The starting design is a nanobody that sits against several strands and neighbouring loops of its target, a conserved protein of the ksgA operon from Lentisphaera (possibly one domain of it). All structures and outcomes here are computer predictions, untested by experiment.

Target: MNKVSSENITEGIKIIADPVYQPYHSSEKEKRFLFSYEITIVNQSKVGVTLRSRMWKIINSDGEDKIIRGEGVVGEMPFIAPGESYKYTSFSILDTPFGTMEGFYILEREDGDIIQANINRFYLTAPITHK

Starting nanobody, numbered sequentially along the chain: DVQLQASGGGSVQAGGSLRLSCVASQNLSGFYVMGWYRQVPGSQRERVALIQVFRPIYAGSVEGRFTISRDNAKNSIYLQMNNLKPEDSAVYYCRAELEADYWGQGTQVTVSS

Predicted starting complex, target first:
């Protein structure tokens, strides 16, 4: 089975991104294509980490990009103990039926070290209204 | 930019109720993730209640006492706070997110013993 998830590991921190098109909340006529994405962050290292900030680069099929920076995720700065996972869902809107997301999280280890954990590009794809 | 204005804070005796309001400067029809957060000086901001596209989610410490609701026609969310406790005293902030996030100015809630 082909998997649409994106996955990357940085210094023992695995980041999985699972996008889903939301047709009920989208409108081709209004050029509004809503996607949810579920992020799973797995701490496979031996040190706890706290998620401090995020950066997203979101690109539509016209090549227009948005850069999003913010503290935490969904209003939280979660602590993820060794061997534990944190999962959240958030949303993005494109004005084209196709596009990409990629970015990184800044995590702080309990020992004070900072990790930039990259989020591999994943694709936002609505059912075809173009060839 | 989205601007958020929180209101409805105040002082109340333990066991009382308050209703917070947050109005947005533009239509946030249904697909913004919105919520209430609170912060006591010297602590990190904590999530109290969230109303996502599909359903609300509450912090365990407020479940059963607080109710978040959304009125899309008024570009507003509300937090009904019942059976208030002194540990609920904090500055309460509303937040909206769709990719980028926006925070309102806080409104102080003070609960006396």
């Amino acid at each position: 089975m082909n998997k649409v998830s994106s996955e990357n590991i940085t210094e023992g921190i695995k980041i999985i991104a699972d996008p889903v098109y939301q047709p009920y909340h989208s409108s081709e006529k209004e050029k509004r294509f809503l996607f949810s994405y579920e992020i799973t962050i797995v701490n496979q290292s031996k040190v706890g980490v706290t998620l401090r900030s995020r950066m997203w680069k979101i690109i539509n099929s016209d090549g227009e990009d948005k850069i999003i920076r913010g503290e935490g995720v969904v209003g939280e700065m979660p602590f993820i103990a060794p061997g534990e996972s944190y999962k959240y869902t958030s949303f993005s809107i494109l004005d084209t039926p196709f596009g990409t997301m990629e970015g990184f999280y800044i995590l702080e280890r309990e020992d004070g070290d900072i990790i930039q954990a990259n989020i591999n590009r994943f694709y936002l794809t609505a059912p075809i209204t173009h060839k | 930019d989205v601007q958020l204005q929180a209101s409805g804070g105040g002082s109340v005796q333990a066991g009382g109720s308050l209703r917070l309001s947050c109005v947005a400067s533009q239509n946030l029809s249904g697909f913004y993730v919105m919520g209430w957060y609170r912060q006591v000086p010297g602590s990190q901001r904590e999530r109290v209640a969230l109303i996502q596209v599909f359903r609300p989610i509450y912090a365990g410490s407020v479940e059963g006492r607080f109710t978040i609701s959304r009125d899309n026609a008024k570009n507003s969310i509300y937090l009904q706070m019942n059976n208030l406790k002194p540990e609920d005293s904090a500055v309460y902030y509303c937040r909206a997110e769709l990719e980028a996030d926006y925070w309102g100015q806080g409104t102080q809630v003070t609960v006396s013993s």

The binder's CDR1 and CDR2 gather around target Phe91, while CDR3 reaches target Ile93, Arg54 and Lys66. Framework Tyr37 hydrogen-bonds to the backbone of target Val74. Each trial mutates the binder and is compared with the incumbent, the best design so far.

## Trial 1

Binder Pro56 has no steady contact, while Leu98 rests on target Phe91 and Ile93. What do P56A and L98G do?

Result: The pair is predicted to impair binding severely. No reliable pose emerges, perhaps because glycine removes a hydrophobic contact and loosens CDR3.

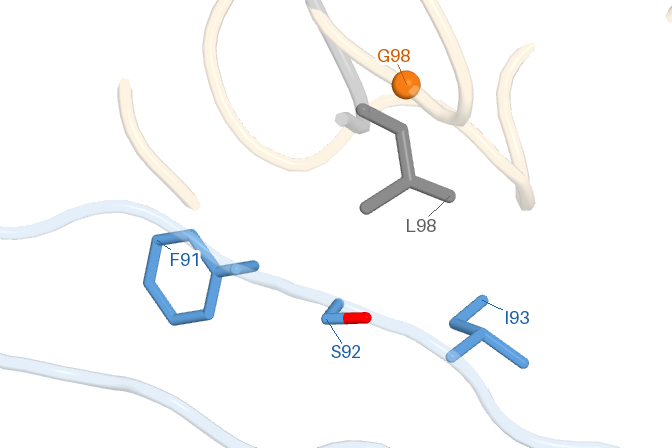
L98G on the incumbent's pose near target Phe91 and Ile93, with the old side chain gray, the new orange and the target blue. Dashes in these pictures mark polar contacts in a single prediction; only those that persist from model to model count as bonds in the text.

## Trial 2

Binder Arg95 lies against target Val74 and Gly75, near the like-charged Arg54, with which binder Asp101 forms a salt bridge. How do R95S and D101R fare?

Result: The variant is a poorer predicted binder. Its pose is uncertain, but the swap probably replaces the salt bridge with repulsion.

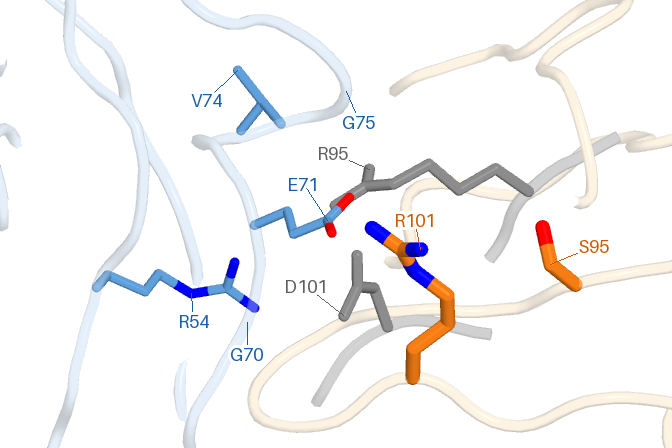
R95S and D101R near target Arg54, Val74 and Gly75.

## Trial 3

What if R95Y and L98N replace the side chains touching target Val74 and Gly75, and Phe91 and Ile93, respectively?

Result: The pair is predicted to be harmless, with no clear gain, so the incumbent stays. Tyr95 keeps the arginine's packing, while Asn98 loses steady contact. Binder Tyr32 now covers target Leu34, Phe91 and Ile93, which may compensate.

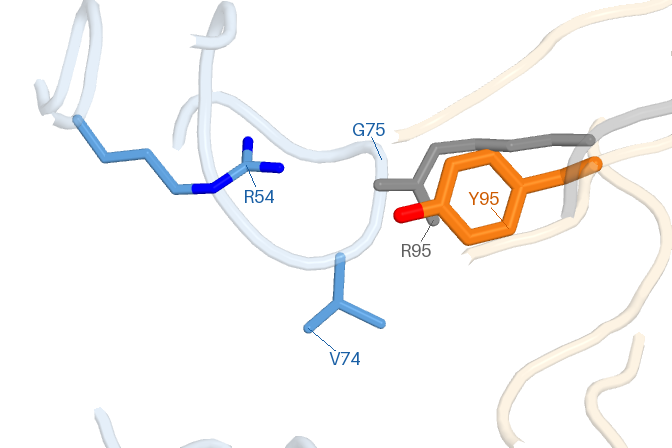
R95Y beside target Arg54, Val74 and Gly75.

## Trial 4

Binder Phe31 touches target Arg32 and Leu34. Binder Glu99 forms a salt bridge with target Lys66, hydrogen-bonds to Arg54, Ser92 and Ile93, and leans on Ile58 and Ile68. What follows from F31Y and E99M?

Result: Together they are predicted to be very damaging. The model cannot place the binder with confidence. Methionine lacks glutamate's charge and polar grip, a plausible cause.

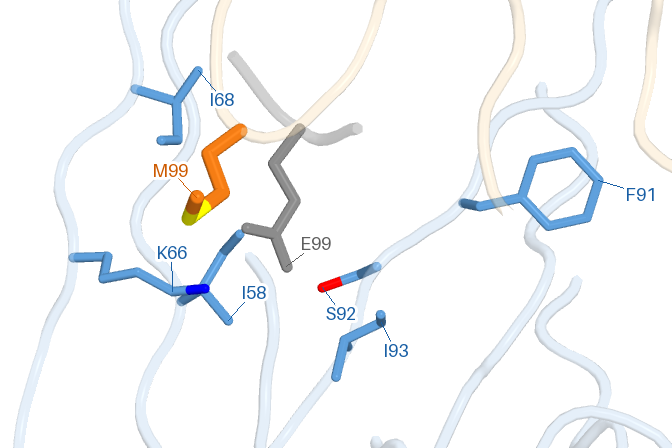
E99M on the incumbent's pose, among target Ile58, Lys66, Ile68 and Ser92.

## Trial 5

Binder Phe54 contacts target Phe91, and Ala100 contacts target Ile68. How does leucine do at both, in F54L and A100L?

Result: This is a far poorer predicted binder. No dependable pose explains why, though the larger residue at 100 may crowd CDR3.

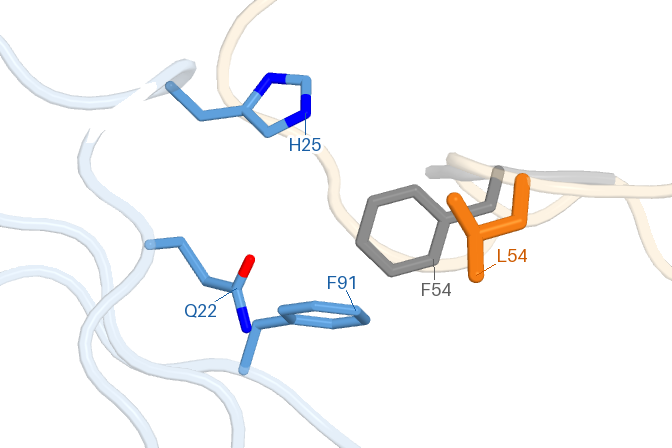
F54L on the incumbent's pose, near target Gln22, His25 and Phe91.

## Trial 6

R95N shortens the side chain on target Val74 and Gly75, and L98I reshapes the one on target Phe91 and Ile93. What is the effect?

Result: The mutations are predicted to be very harmful. The pose is unresolved. Asparagine may fall short of a surface that arginine and tyrosine reach, and isoleucine's early branch may fit awkwardly.

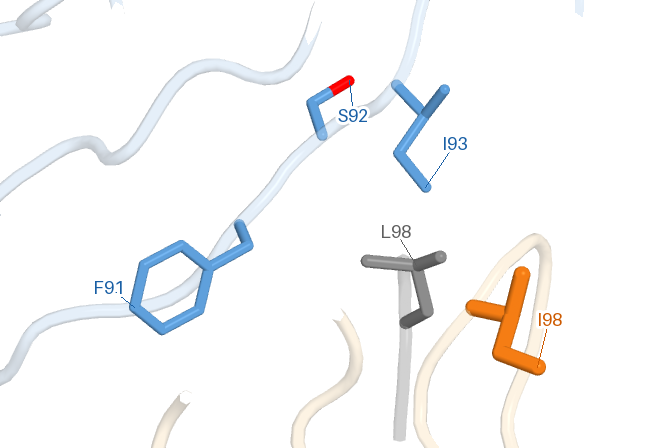
L98I beside target Phe91, Ser92 and Ile93.

## Trial 7

Binder Val53 touches target His25 and Phe91, and Glu99 holds its polar network around target Lys66 and Ser92. What do the aromatics of V53Y and E99W bring?

Result: They are predicted to impair binding sharply. No convincing complex forms. Either ring could be too bulky, and tryptophan cannot keep the salt bridge.

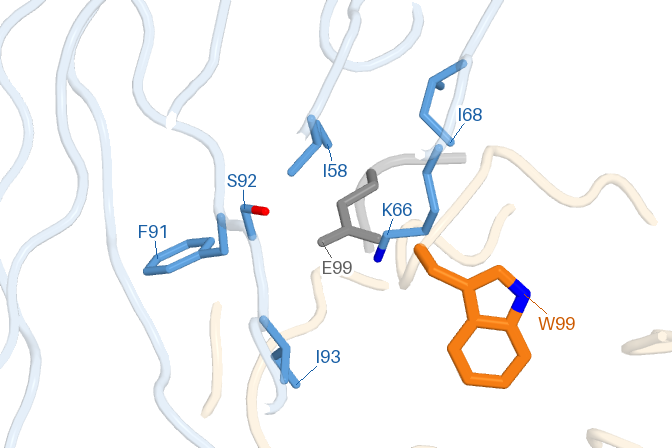
E99W on the incumbent's pose, among target Ile58, Lys66, Ile68 and Ser92.

## Trial 8

Binder Phe54 rests on target Phe91, while Ile57 has no lasting contact. What happens when F54E and I57N make both polar?

Result: The variant is a better predicted binder and becomes the incumbent. The pose shifts, and Glu54 meets target His25, a plausible polar partner. Binder Tyr32 takes over target Leu34 from Phe31, and target Phe91 and Ile93 from Leu98. The gain may lie in this rearrangement, and neither mutation alone can be credited.

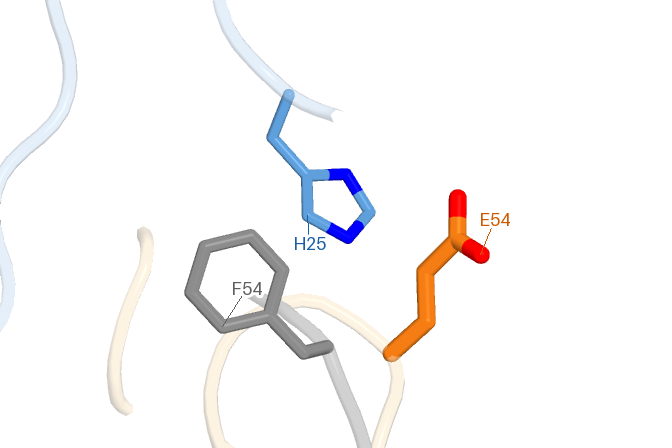
F54E beside target His25, with the old binder laid onto the new pose.

## Trial 9

Binder Gln52 hydrogen-bonds to the backbone of target Thr89 and touches Phe91, while Asp101 pairs with target Arg54. Where do Q52V and D101A lead?

Result: The pair is predicted to be highly damaging. There is no trustworthy pose, probably because neither new side chain can make the old polar bond.

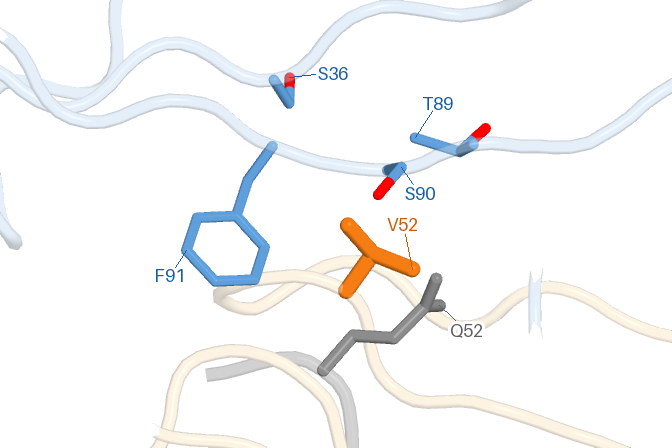
Q52V near target Thr89, Ser90 and Phe91.

## Trial 10

In this incumbent, binder Glu99 simply lies against target Lys66, and Asp101 still pairs with target Arg54. What about E99Q and D101P?

Result: Predicted binding is greatly impaired. The binder's placement is uncertain. Two acids vanish opposite basic target residues, and proline may also distort CDR3.

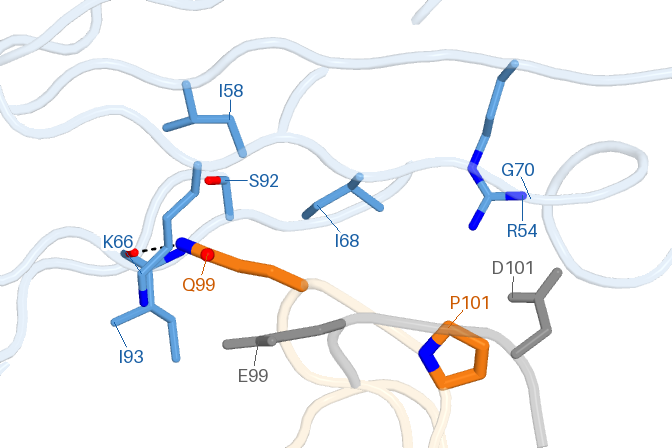
E99Q and D101P near target Arg54, Lys66 and Ile68.

## Trial 11

Binder Tyr32 covers target Leu34, Phe91 and Ile93, and Arg95 contacts target Val74 and Gly75. How do Y32K and R95K compare?

Result: They make a poorer predicted binder. The pose moves, leaving Lys32 grazing target Ile68 and Lys95 grazing target Glu71. Binder Tyr37 loses its hydrogen bond, and Val33 trades target Phe91 for Val74. A charge at 32 probably suits the hydrophobic patch badly.

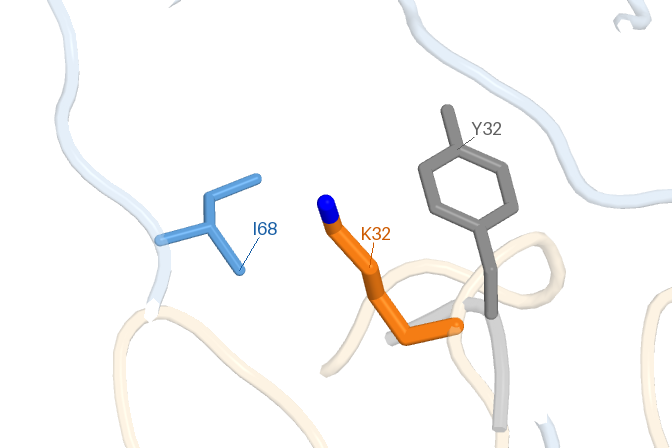
Y32K near target Ile68, with the old binder laid onto the new pose.

## Trial 12

Binder Val33 touches target Phe91, and Val53 touches target His25 and Phe91. V33I and V53L add one carbon each, with what effect?

Result: The pair is predicted to be advantageous and gives the new incumbent. Both keep their partners, and Ile33 also reaches target Ser90. The slightly larger side chains likely fill the space around target Phe91 more fully.

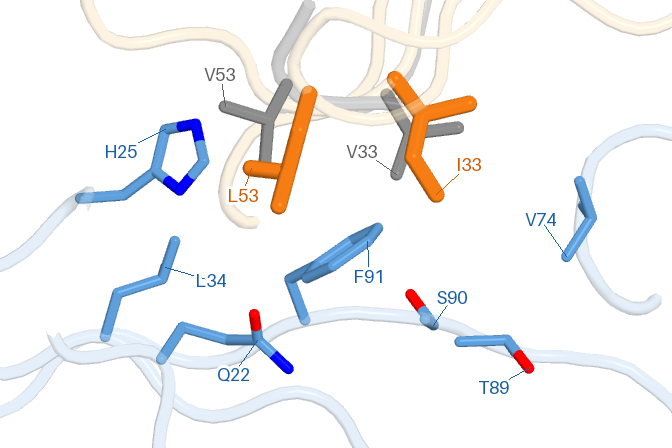
V53L and V33I around target His25, Ser90 and Phe91.

## Trial 13

Binder Tyr32 spans target Leu34, Phe91 and Ile93, while Arg55 has no steady partner. What comes of Y32A and R55K?

Result: They are predicted to improve binding greatly, and the variant becomes the incumbent. Ala32 touches only target Phe91, and Lys55 remains without a partner. Binder Leu98 returns to target Phe91 and Ile93 and also meets Ser92. The tyrosine may have been competing with it for that patch, although the lysine's share is unknown.

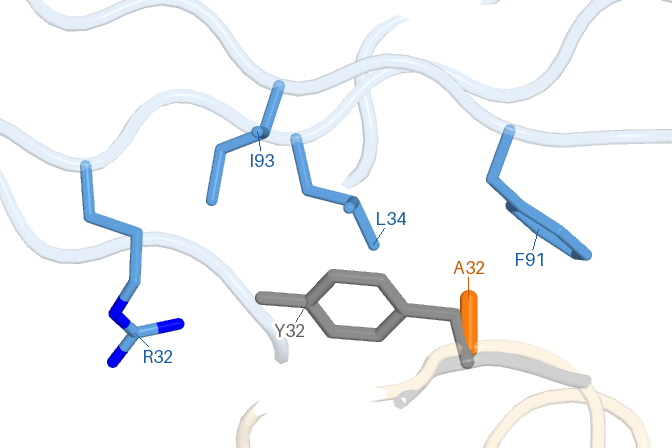
Y32A near target Leu34, Phe91 and Ile93.

## Trial 14

Binder Glu97 hydrogen-bonds to target Ser90, and Leu98 lies across target Phe91, Ser92 and Ile93. How do E97H and L98A perform?

Result: The variant is a much poorer predicted binder. No firm pose is found. Alanines at both 32 and 98 probably leave the patch uncovered, and histidine may lose the hydrogen bond.

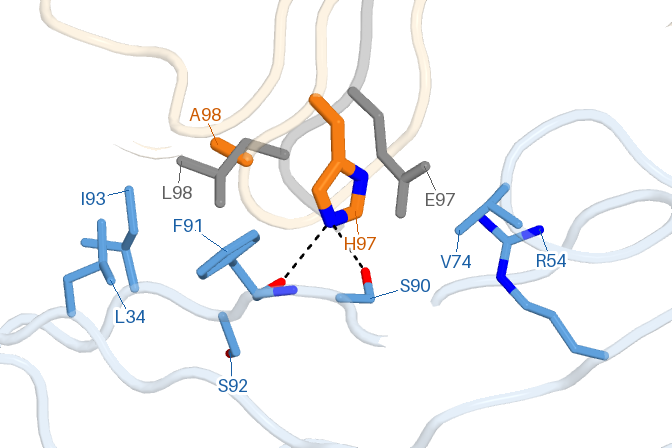
L98A and E97H along target Ser90, Phe91 and Ile93.

## Trial 15

Binder Leu53 now nestles among target Gln22, His25, Leu34 and Phe91, and Asp101 keeps its bridge to target Arg54. What do L53F and D101M do?

Result: They are predicted to be strongly harmful. The pose becomes unreliable. The salt bridge is impossible, and phenylalanine, like tyrosine earlier, may overfill the site at 53.

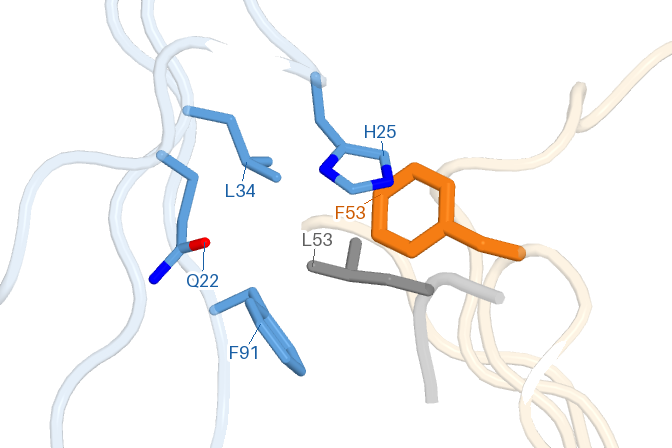
L53F on the incumbent's pose, among target Gln22, His25, Leu34 and Phe91.

## Trial 16

L98V shortens the side chain on target Phe91, Ser92 and Ile93, and D101K reverses the charge paired with target Arg54. What follows?

Result: The combination is predicted to impair binding heavily. No credible pose remains. Lysine likely repels the arginine, while valine may cover too little.

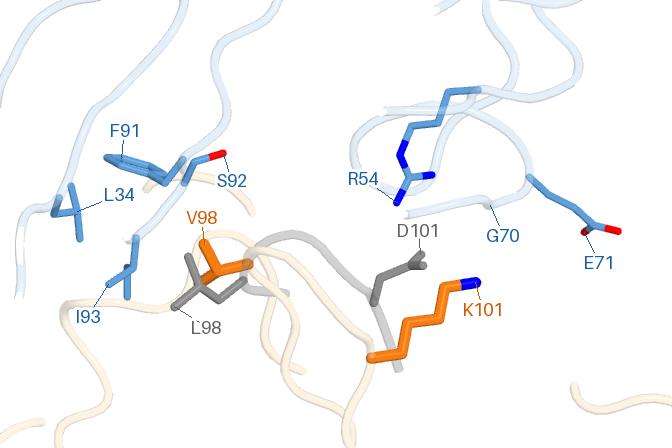
L98V and D101K near target Arg54, Phe91 and Ile93.

## Trial 17

Binder Leu50 only brushes target Val74, while Leu98 spans target Phe91, Ser92 and Ile93. How do L50E and L98I turn out?

Result: The pair is predicted to be very damaging. Glu50 still just brushes target Val74, Ile98 keeps only target Ile93, and binder Leu53 loses target Leu34. New contacts, including a salt bridge from binder Arg47 to target Glu76, do not compensate. Thinner packing and an acid beside a hydrophobic residue may both contribute.

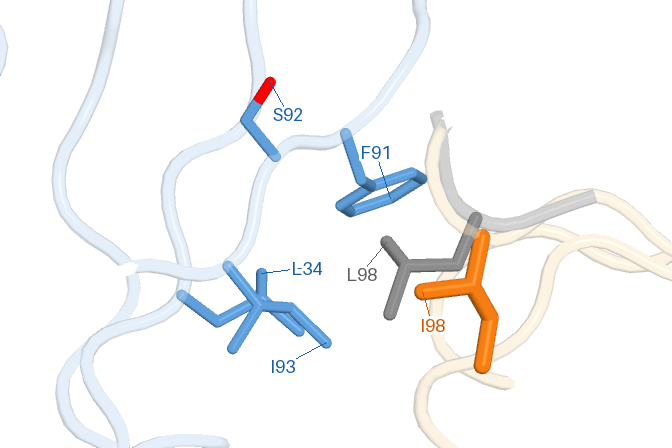
L98I near target Leu34, Phe91 and Ile93.

## What the target wants

The best design comes from trial 13 and carries Y32A, V33I, V53L, F54E, R55K and I57N. It is a far better predicted binder than the start, with a confidently modelled interface.

Final nanobody: DVQLQASGGGSVQAGGSLRLSCVASQNLSGFAIMGWYRQVPGSQRERVALIQLEKPNYAGSVEGRFTISRDNAKNSIYLQMNNLKPEDSAVYYCRAELEADYWGQGTQVTVSS

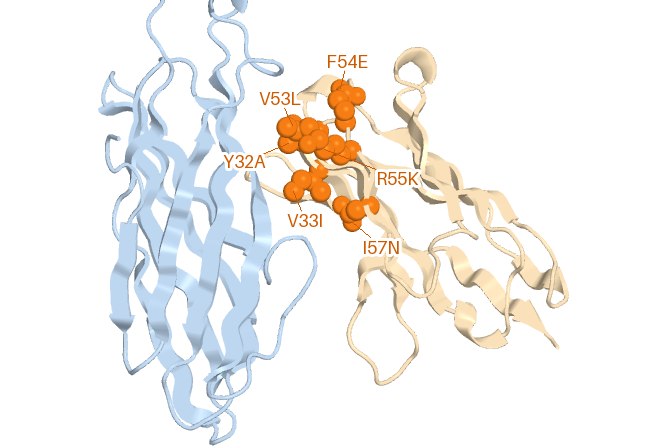
The final complex, with the target pale blue, the binder pale orange and side chains that differ from the start as orange spheres.

Because mutations came in pairs, preferences at single positions are inferences. The predictions favor close aliphatic packing around target Phe91: a small residue at binder position 32, isoleucine at 33, and leucines at 53 and 98. Replacing Leu98 is tolerated only in the variant where Tyr32 covers for it. Nearby, binder position 54 accepts glutamate.

They also favor keeping the binder's polar anchors: Asp101 opposite target Arg54, Glu99 opposite target Lys66, Glu97 bonded to target Ser90, and Gln52 and Tyr37 bonded to the target backbone. At binder position 95, arginine or tyrosine can cover target Val74 and Gly75.

The changes to avoid, according to the predictions, are removing or reversing the CDR3 acids, putting an aromatic ring at 53, shrinking or reshaping Leu98 with nothing to cover its patch, and introducing lysine at 32 or glutamate at 50.